# Nanobody design against a DUF465 domain protein

Target, a DUF465 domain-containing protein from an Acidobacteriota bacterium: MAMSVLIGETEAREQLMASNEEFRRLAAEHQVYAEQLEKLTHRSHLSEEEKLQEITLKKKKLMLKDQMYSIVQRHRRQAEVQSR

Starting binder, a 125-residue nanobody: QVQLQESGGGLVQPGGSLRLSCAASGFSISRYIMGWFRQAPGKEREFVAASDFGDDDPNYADSVKGRFTISTDNAKNTVYLQMNSLNSGDTAVYYCAALTIIIYNGQIRGFDFYWGQGTQVTVSS

Folding the sequences together gives this model.
Amino acid sequence: MAMSVLIGETEAREQLMASNEEFRRLAAEHQVYAEQLEKLTHRSHLSEEEKLQEITLKKKKLMLKDQMYSIVQRHRRQAEVQSR
Amino acid sequence: QVQLQESGGGLVQPGGSLRLSCAASGFSISRYIMGWFRQAPGKEREFVAASDFGDDDPNYADSVKGRFTISTDNAKNTVYLQMNSLNSGDTAVYYCAALTIIIYNGQIRGFDFYWGQGTQVTVSS
């Protein structure tokens, strides 16, 4: 009976960045939202519009993070199957 | 062309409840973060609540948390604020707001941001 070991998440992400256009696109968009959000989170006072911007960016960034996480876990499972 | 119209304000006794509505036209609320702000006499406008797109994790000001609930009805293109356990500190003009991110070629190009005209809520004994 052969034991299966899943590749690590860091390795899986590296493989996906090299080979998966959808994953690259999601990662780039996530970075765009993260950079804009960083500009807001260092401020001690936000205008009304900036408050809604901050909320919106956090929600969008989380959605992308969840989508990328799902792709990573599917990739790890696929790598295990191929190694058999 | 874009309009936000609040309604449902009025006079209510302490401990009472009120539901505000904000009907949107010229855009779909499903693509926006919808929010409520309020302004009491002589004070700056302050944040009250903001939607989650699916109402799973809305944001509230600490002063209203547990008492107010934001919700949406996409079919009516309307956002609501259910206000329970009202007190005199809740007396204000309540404003609906909407925001979305404008994206083109994977870059943020700006934000659309709209205000309503306000509805008065008065809590008095």
């Amino acid at each position: 009976m052969a034991m299966s070991v899943l590749i690590g998440e860091t390795e899986a992400r590296e493989q996906l960045m090299a080979s998966n256009e959808e994953f690259r696109r999601l990662a780039a968009e996530h970075q765009v939202y993260a950079e804009q959000l960083e500009k807001l989170t260092h401020r001690s006072h936000l205008s009304e519009e900036e408050k809604l911007q901050e909320i919106t960016l956090k929600k969008k960034k989380l959605m992308l993070k969840d989508q990328m996480y799902s792709i990573v876990q599917r990739h790890r499972r696929q790598a295990e199957v191929q190694s058999r | 062309q874009v309009q936000l119209q609040e309604s449902g304000g009025g006079l209510v006794q302490p401990g009472g409840s009120l539901r505000l509505s904000c009907a949107a036209s010229g855009f779909s609320i499903s693509r926006y973060i919808m929010g409520w702000f309020r302004q009491a006499p002589g004070k700056e406008r302050e944040f009250v609540a903001a939607s989650d797109f699916g109402d799973d994790d809305p944001n509230y000001a600490d002063s209203v948390k547990g008492r107010f609930t934001i919700s949406t009805d996409n079919a009516k293109n309307t956002v609501y604020l259910q206000m329970n356990s009202l007190n005199s500190g809740d007396t204000a003009v309540y404003y609906c707001a909407a925001l979305t991110i404008i994206i083109y070629n994977g870059q943020i190009r700006g934000f659309d941001f709209y205000w309503g005209q306000g509805t008065q809520v008065t809590v008095s004994s």

The site is largely helical. The binder's CDR3 lies along target V32, Y33, Q36 and the stretch from E49 to K60, while CDR1 meets target L52 and T56. CDR2 faces target I55, K59 and K60, and the framework covers target E48, K51, L52 and I55. Both chains are numbered sequentially, without an antibody numbering scheme. All structures and outcomes here are computed, and none has been checked by experiment.

Round 1. The binder's CDR3 takes two substitutions, L to F at position 99 and I to V at position 108. L99 rests against target L52, Q53 and T56, and I108 against target V32, Y33 and Q36. Think of the pair as a large downgrade to predicted binding. No reliable pose emerges. The ring may crowd the helix, or valine may fall short, but the two effects cannot be separated. The starting design stays in place.

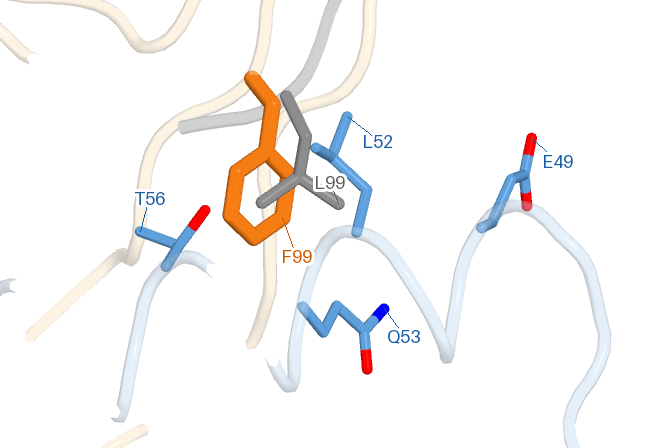
L to F at position 99 near target L52, Q53 and T56, with the old side chain gray, the new one orange and target residues blue. The close-ups each come from a single predicted structure, whose polar contacts are dashed; the text counts only contacts that most of the models share.

Round 2. The substitutions are F to R at position 53 in CDR2 and F to Y at position 113 in CDR3. Binder F53 touches target K60, and F113 touches target E49 and L52. Probably, the pair leaves the binder holding the target less tightly in the model, and it is dropped. R53 finds no lasting partner, while Y113 trades target L52 for a hydrogen bond to Q53. Binder D55 gains a salt bridge to target K59, but contacts with target K51, I55 and L57 loosen. Placing arginine near a lysine and losing nonpolar contact could each contribute.

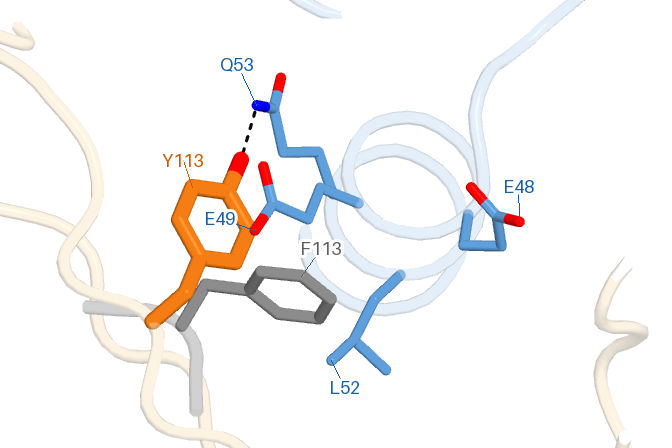
F to Y at position 113, with target E48, E49, L52 and Q53.

Round 3. The substitution is F to L at position 113, replacing the ring beside target E49 and L52. For this binder, predicted association is disfavored relative to the best design so far. Its pose is uncertain. Leucine is also nonpolar, so the broader surface of phenylalanine may be what matters.

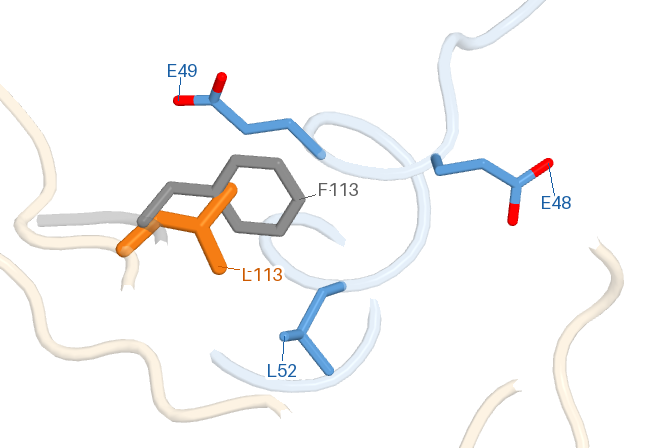
F to L at position 113, with target E48, E49 and L52.

Round 4. CDR2 changes from N to W at position 59, where the asparagine lies against target I55. It seems that this substitution is strongly unfavorable to predicted binding. The binder cannot be placed with confidence, perhaps because the bulky indole has no room beside the helix.

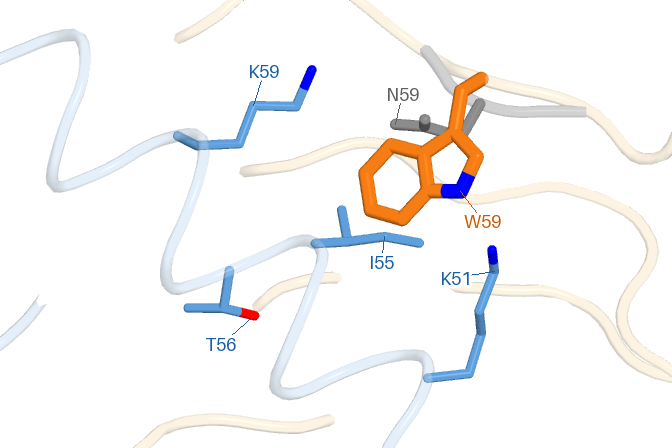
N to W at position 59, with the variant laid onto the earlier pose near target K51, I55, T56 and K59.

Round 5. The substitution is A to G at position 50, a CDR2 residue that also touches target I55. Think of it as a large downgrade to modelled binding. No dependable pose remains. Glycine removes only a methyl group, but its flexibility may also unsettle the strand leading into the loop.

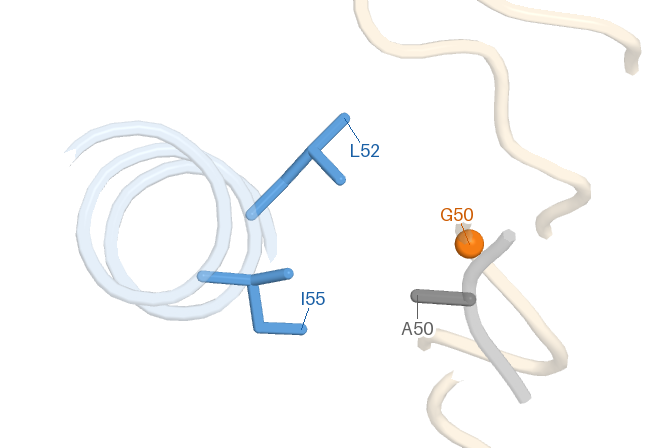
A to G at position 50, with target L52 and I55.

Round 6. The substitution is L to R at position 99, opposite target L52, Q53 and T56. Probably, this leaves the binder attached far less tightly in the prediction. The pose is again unresolved. A long, charged side chain is likely a poor fit for a spot that holds a compact nonpolar one.

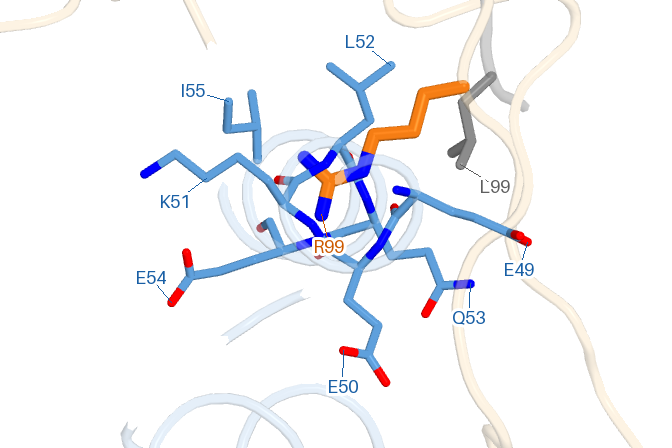
L to R at position 99, with the variant laid onto the earlier pose near target E49, L52 and Q53.

Round 7. CDR3 takes I to T at position 101 and F to L at position 113. I101 sits among target Y33, T56, L57 and K60, and F113 meets target E49 and L52. For this binder, predicted association is heavily disfavored relative to the best design so far. There is no trustworthy pose. L113 alone costs less in round 3, which suggests that the smaller, polar T101 adds a penalty of its own.

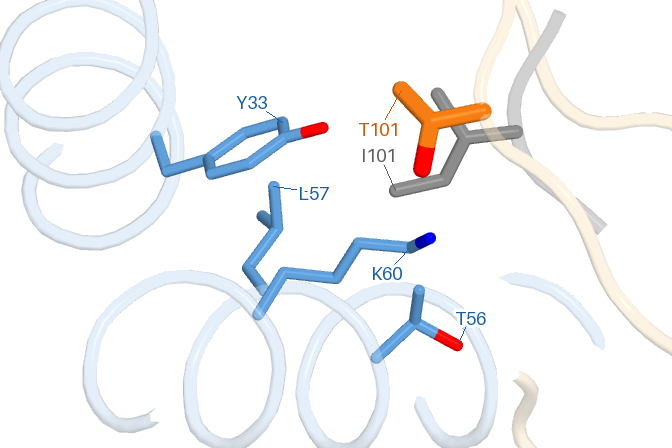
I to T at position 101, with target Y33, T56, L57 and K60.

Round 8. The substitutions are N to V at position 59 and A to P at position 97. Binder N59 contacts target I55, while A97, at the base of CDR3, only grazes target L52. It seems that the pair is unfavorable to computed binding. V59 reaches target K51 and I55, but P97 makes no stable contact and the pose shifts. Binder F47 trades target K51 and I55 for E48, and binder F37 loses E48. Proline may distort the loop's base, though valine could also drive the shift. The starting design is still the best design so far.

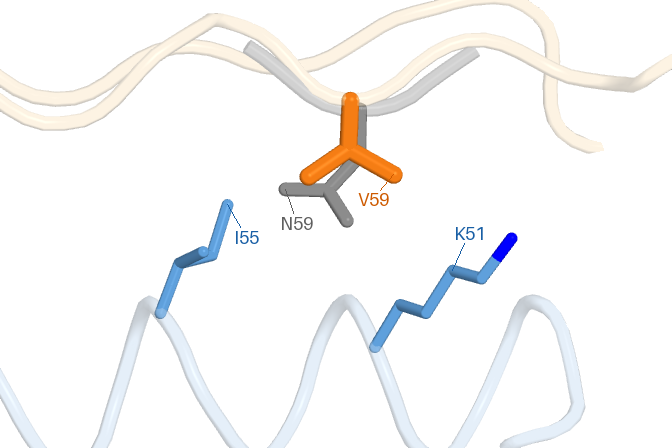
N to V at position 59, with the old binder laid onto the new pose near target K51 and I55.

Round 9. CDR3 changes from I to F at position 103, where the isoleucine touches target Y33. Think of this as an upgrade to predicted binding. F103 keeps that contact and extends to target E29 and V32. The ring's wider coverage of the helix may help in this version of the binder. The substitution is carried forward.

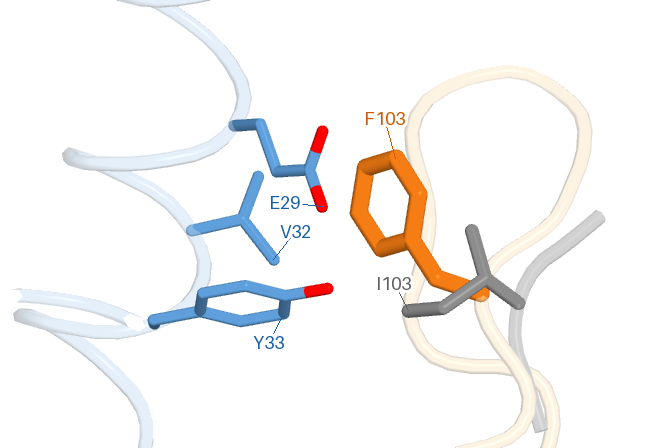
I to F at position 103, with target E29, V32 and Y33.

Round 10. The substitutions are I to T at position 33 in CDR1 and D to F at position 52 in CDR2. In the best design so far, binder I33 touches target T56 and K59, and binder D52 touches target K59. Probably, the pair leaves the binder gripping the target more tightly in the model. T33 hydrogen-bonds to target T56, and F52 spreads across target T56, K59, K60 and M63, while binder A50 loses target I55. The hydroxyl pairing, the added nonpolar surface or the removal of a charge could each help. Both substitutions are carried forward.

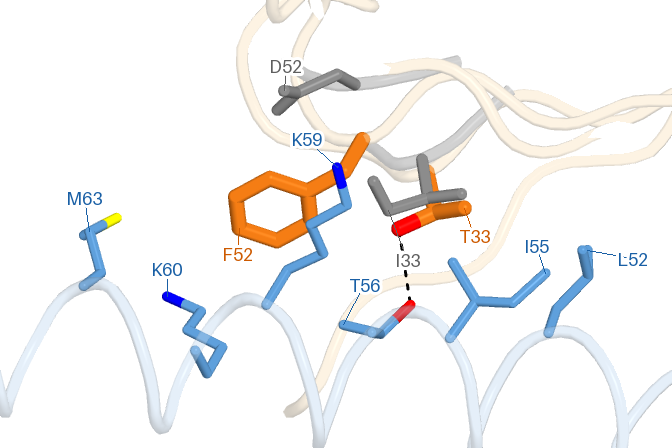
I to T at position 33 and D to F at position 52, with target T56, K59, K60 and M63.

Round 11. The substitution is I to L at position 101, which now lies against target Y33, T56 and L57. For this binder, predicted association is on par with the best design so far. L101 keeps target Y33 and exchanges T56 and L57 for K60. Similar size and nonpolar character appear to be enough. I101 is retained.

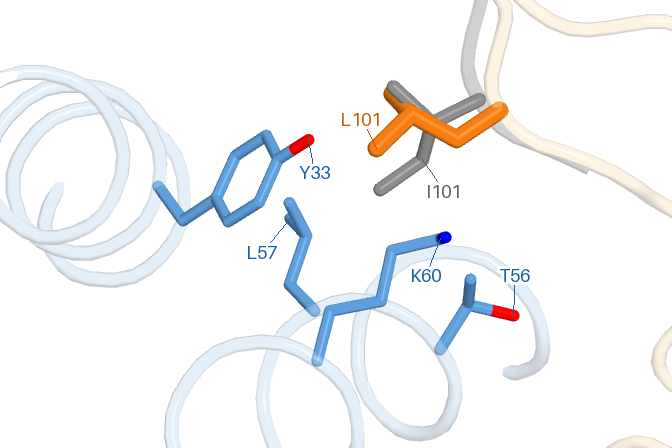
I to L at position 101, with target Y33, T56, L57 and K60.

Round 12. The substitutions are T to G at position 33 and D to Y at position 55. Binder T33 hydrogen-bonds to target T56, and binder D55 forms a salt bridge with target K59. It seems that the pair is very unfavorable to predicted binding, and it is discarded. G33 only brushes target L52 and T56, Y55 settles against target L62 and M63, and binder F37 loses target L52. The tyrosine's new contacts apparently do not make up for the lost polar links, though neither substitution can be blamed alone.

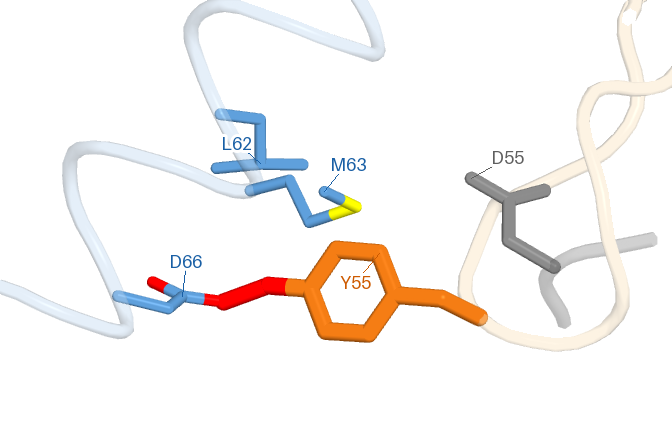
D to Y at position 55, with the old binder laid onto the new pose near target L62, M63 and D66.

Round 13. The substitution is F to Q at position 52, where the ring covers target T56, K59, K60 and M63. Think of it as neutral for modelled binding. Q52 touches only target K59, and binder A50 regains target I55. The ring therefore looks dispensable, and the gain in round 10 may owe more to T33 or to removing the aspartate. F52 is retained.

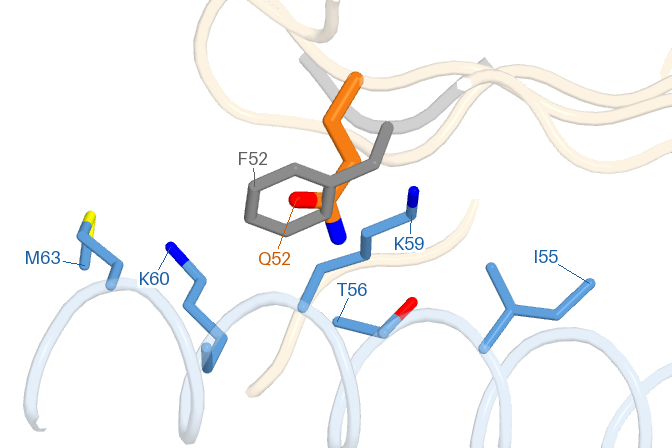
F to Q at position 52, with target I55, T56, K59, K60 and M63.

Round 14. The substitution is L to V at position 99, facing target L52, Q53 and T56. Probably, this leaves the binder bound less tightly in the prediction, so L99 stays. V99 reaches only target L52. New contacts elsewhere, including a salt bridge from binder R45 to target E48, do not compensate. Valine is likely too short to fill the space.

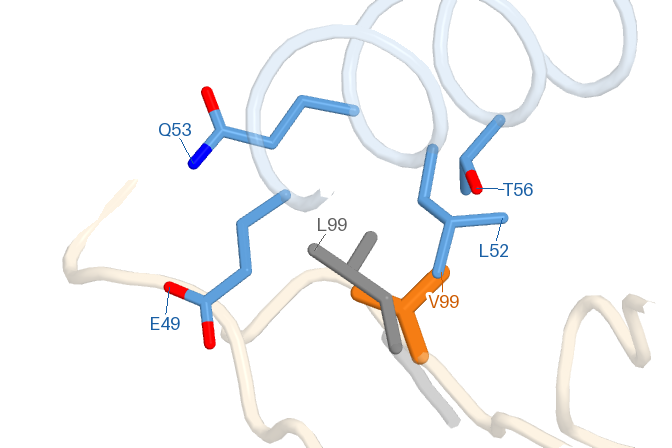
L to V at position 99, with target E49, L52, Q53 and T56.

Round 15. CDR3 takes L to D at position 99 and F to L at position 111. L99 meets target L52, Q53 and T56, and F111 also touches target Q53. For this binder, predicted association is strongly disfavored relative to the best design so far. D99 hardly reaches target Q53 and T56, and L111 has no consistent contact. Binder F47 moves from target K51 and I55 toward E48 and L52. A short, charged residue at 99 is a plausible cause, although the lost ring may share responsibility. Neither substitution is kept.

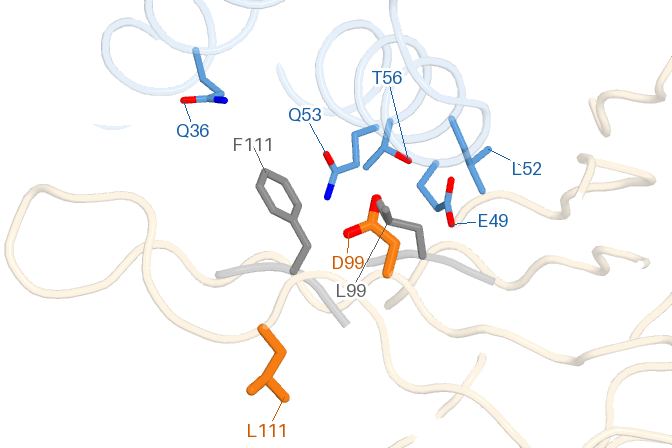
L to D at position 99 and F to L at position 111, with target L52, Q53 and T56.

Round 16. The substitution is F to I at position 103, restoring the starting residue where the ring spans target E29, V32 and Y33. It seems that this is inconsequential for predicted binding. I103 touches only target Y33, binder I101 loses that residue, and binder F113 picks up target E48. The advantage seen in round 9 may matter less once T33 and F52 are present, but the contacts do not show why. F103 is retained.

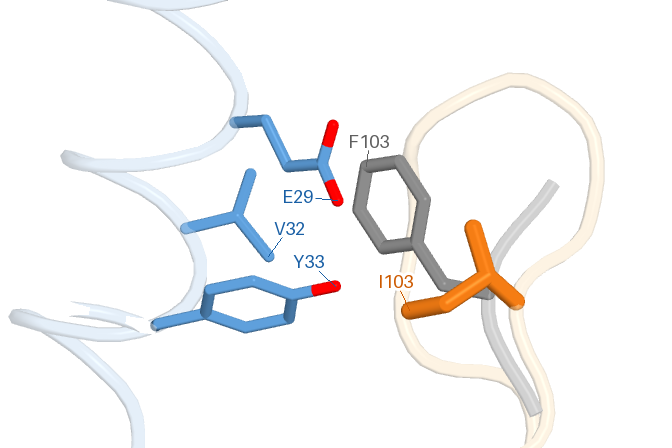
F to I at position 103, with target E29, V32 and Y33.

Round 17. The substitutions are F to N at position 103 and I to L at position 108. F103 contacts target E29, V32 and Y33, and I108 contacts target V32, Y33 and Q36. Think of the pair as neutral for computed binding. N103 hydrogen-bonds to target E29 and Y33, while L108 keeps target V32 and Q36. This end of the site appears to accept polar bonds in place of nonpolar contact. The best design so far is unchanged.

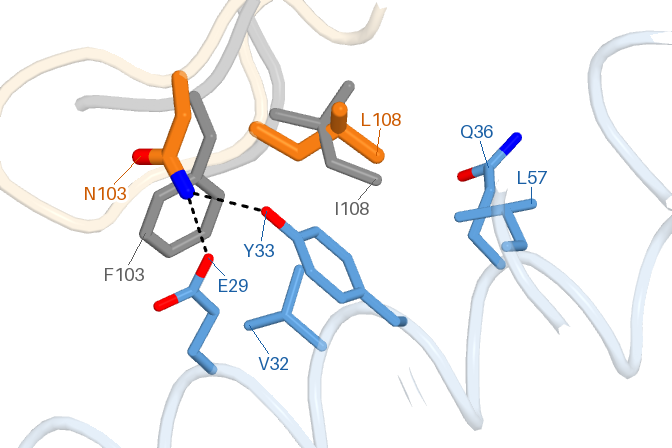
F to N at position 103 and I to L at position 108, with target E29, V32, Y33 and Q36.

The best design overall comes from round 10 and carries T33, F52 and F103. Its modelled interface is confident, and it is predicted to bind far better than the starting design.

Final binder: QVQLQESGGGLVQPGGSLRLSCAASGFSISRYTMGWFRQAPGKEREFVAASFFGDDDPNYADSVKGRFTISTDNAKNTVYLQMNSLNSGDTAVYYCAALTIIFYNGQIRGFDFYWGQGTQVTVSS

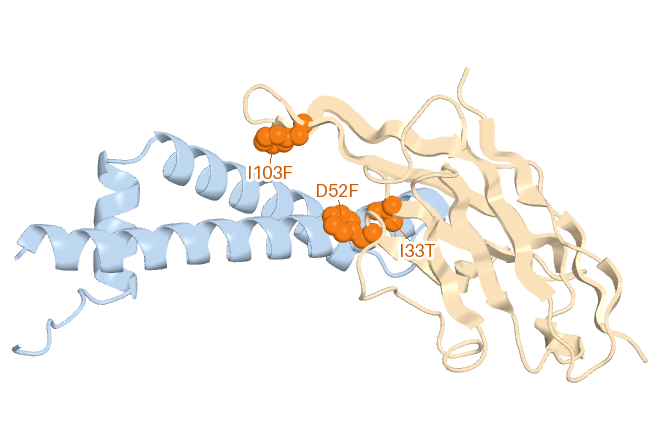
The final complex, with the target pale blue, the binder pale orange and the side chains that differ from the start as orange spheres.

The predictions favor a close nonpolar fit around target L52, Q53, T56 and L57. On the binder, that means leucine at 99, isoleucine or leucine at 101, and phenylalanine at 113. Position 99 looks especially strict, since every design with a shorter, bulkier or charged residue there fares worse. Near target I55, the predictions favor keeping binder A50 and N59, and avoiding glycine at 50 and tryptophan at 59.

They also favor binder T33 bonded to target T56 and binder D55 paired with target K59, though those positions change only alongside others. The same caution applies to keeping binder F53 and F111 and avoiding proline at 97. There is more freedom at binder position 52, where phenylalanine and glutamine perform alike. In the final design, position 103 likewise accepts phenylalanine, isoleucine or, together with L108, asparagine.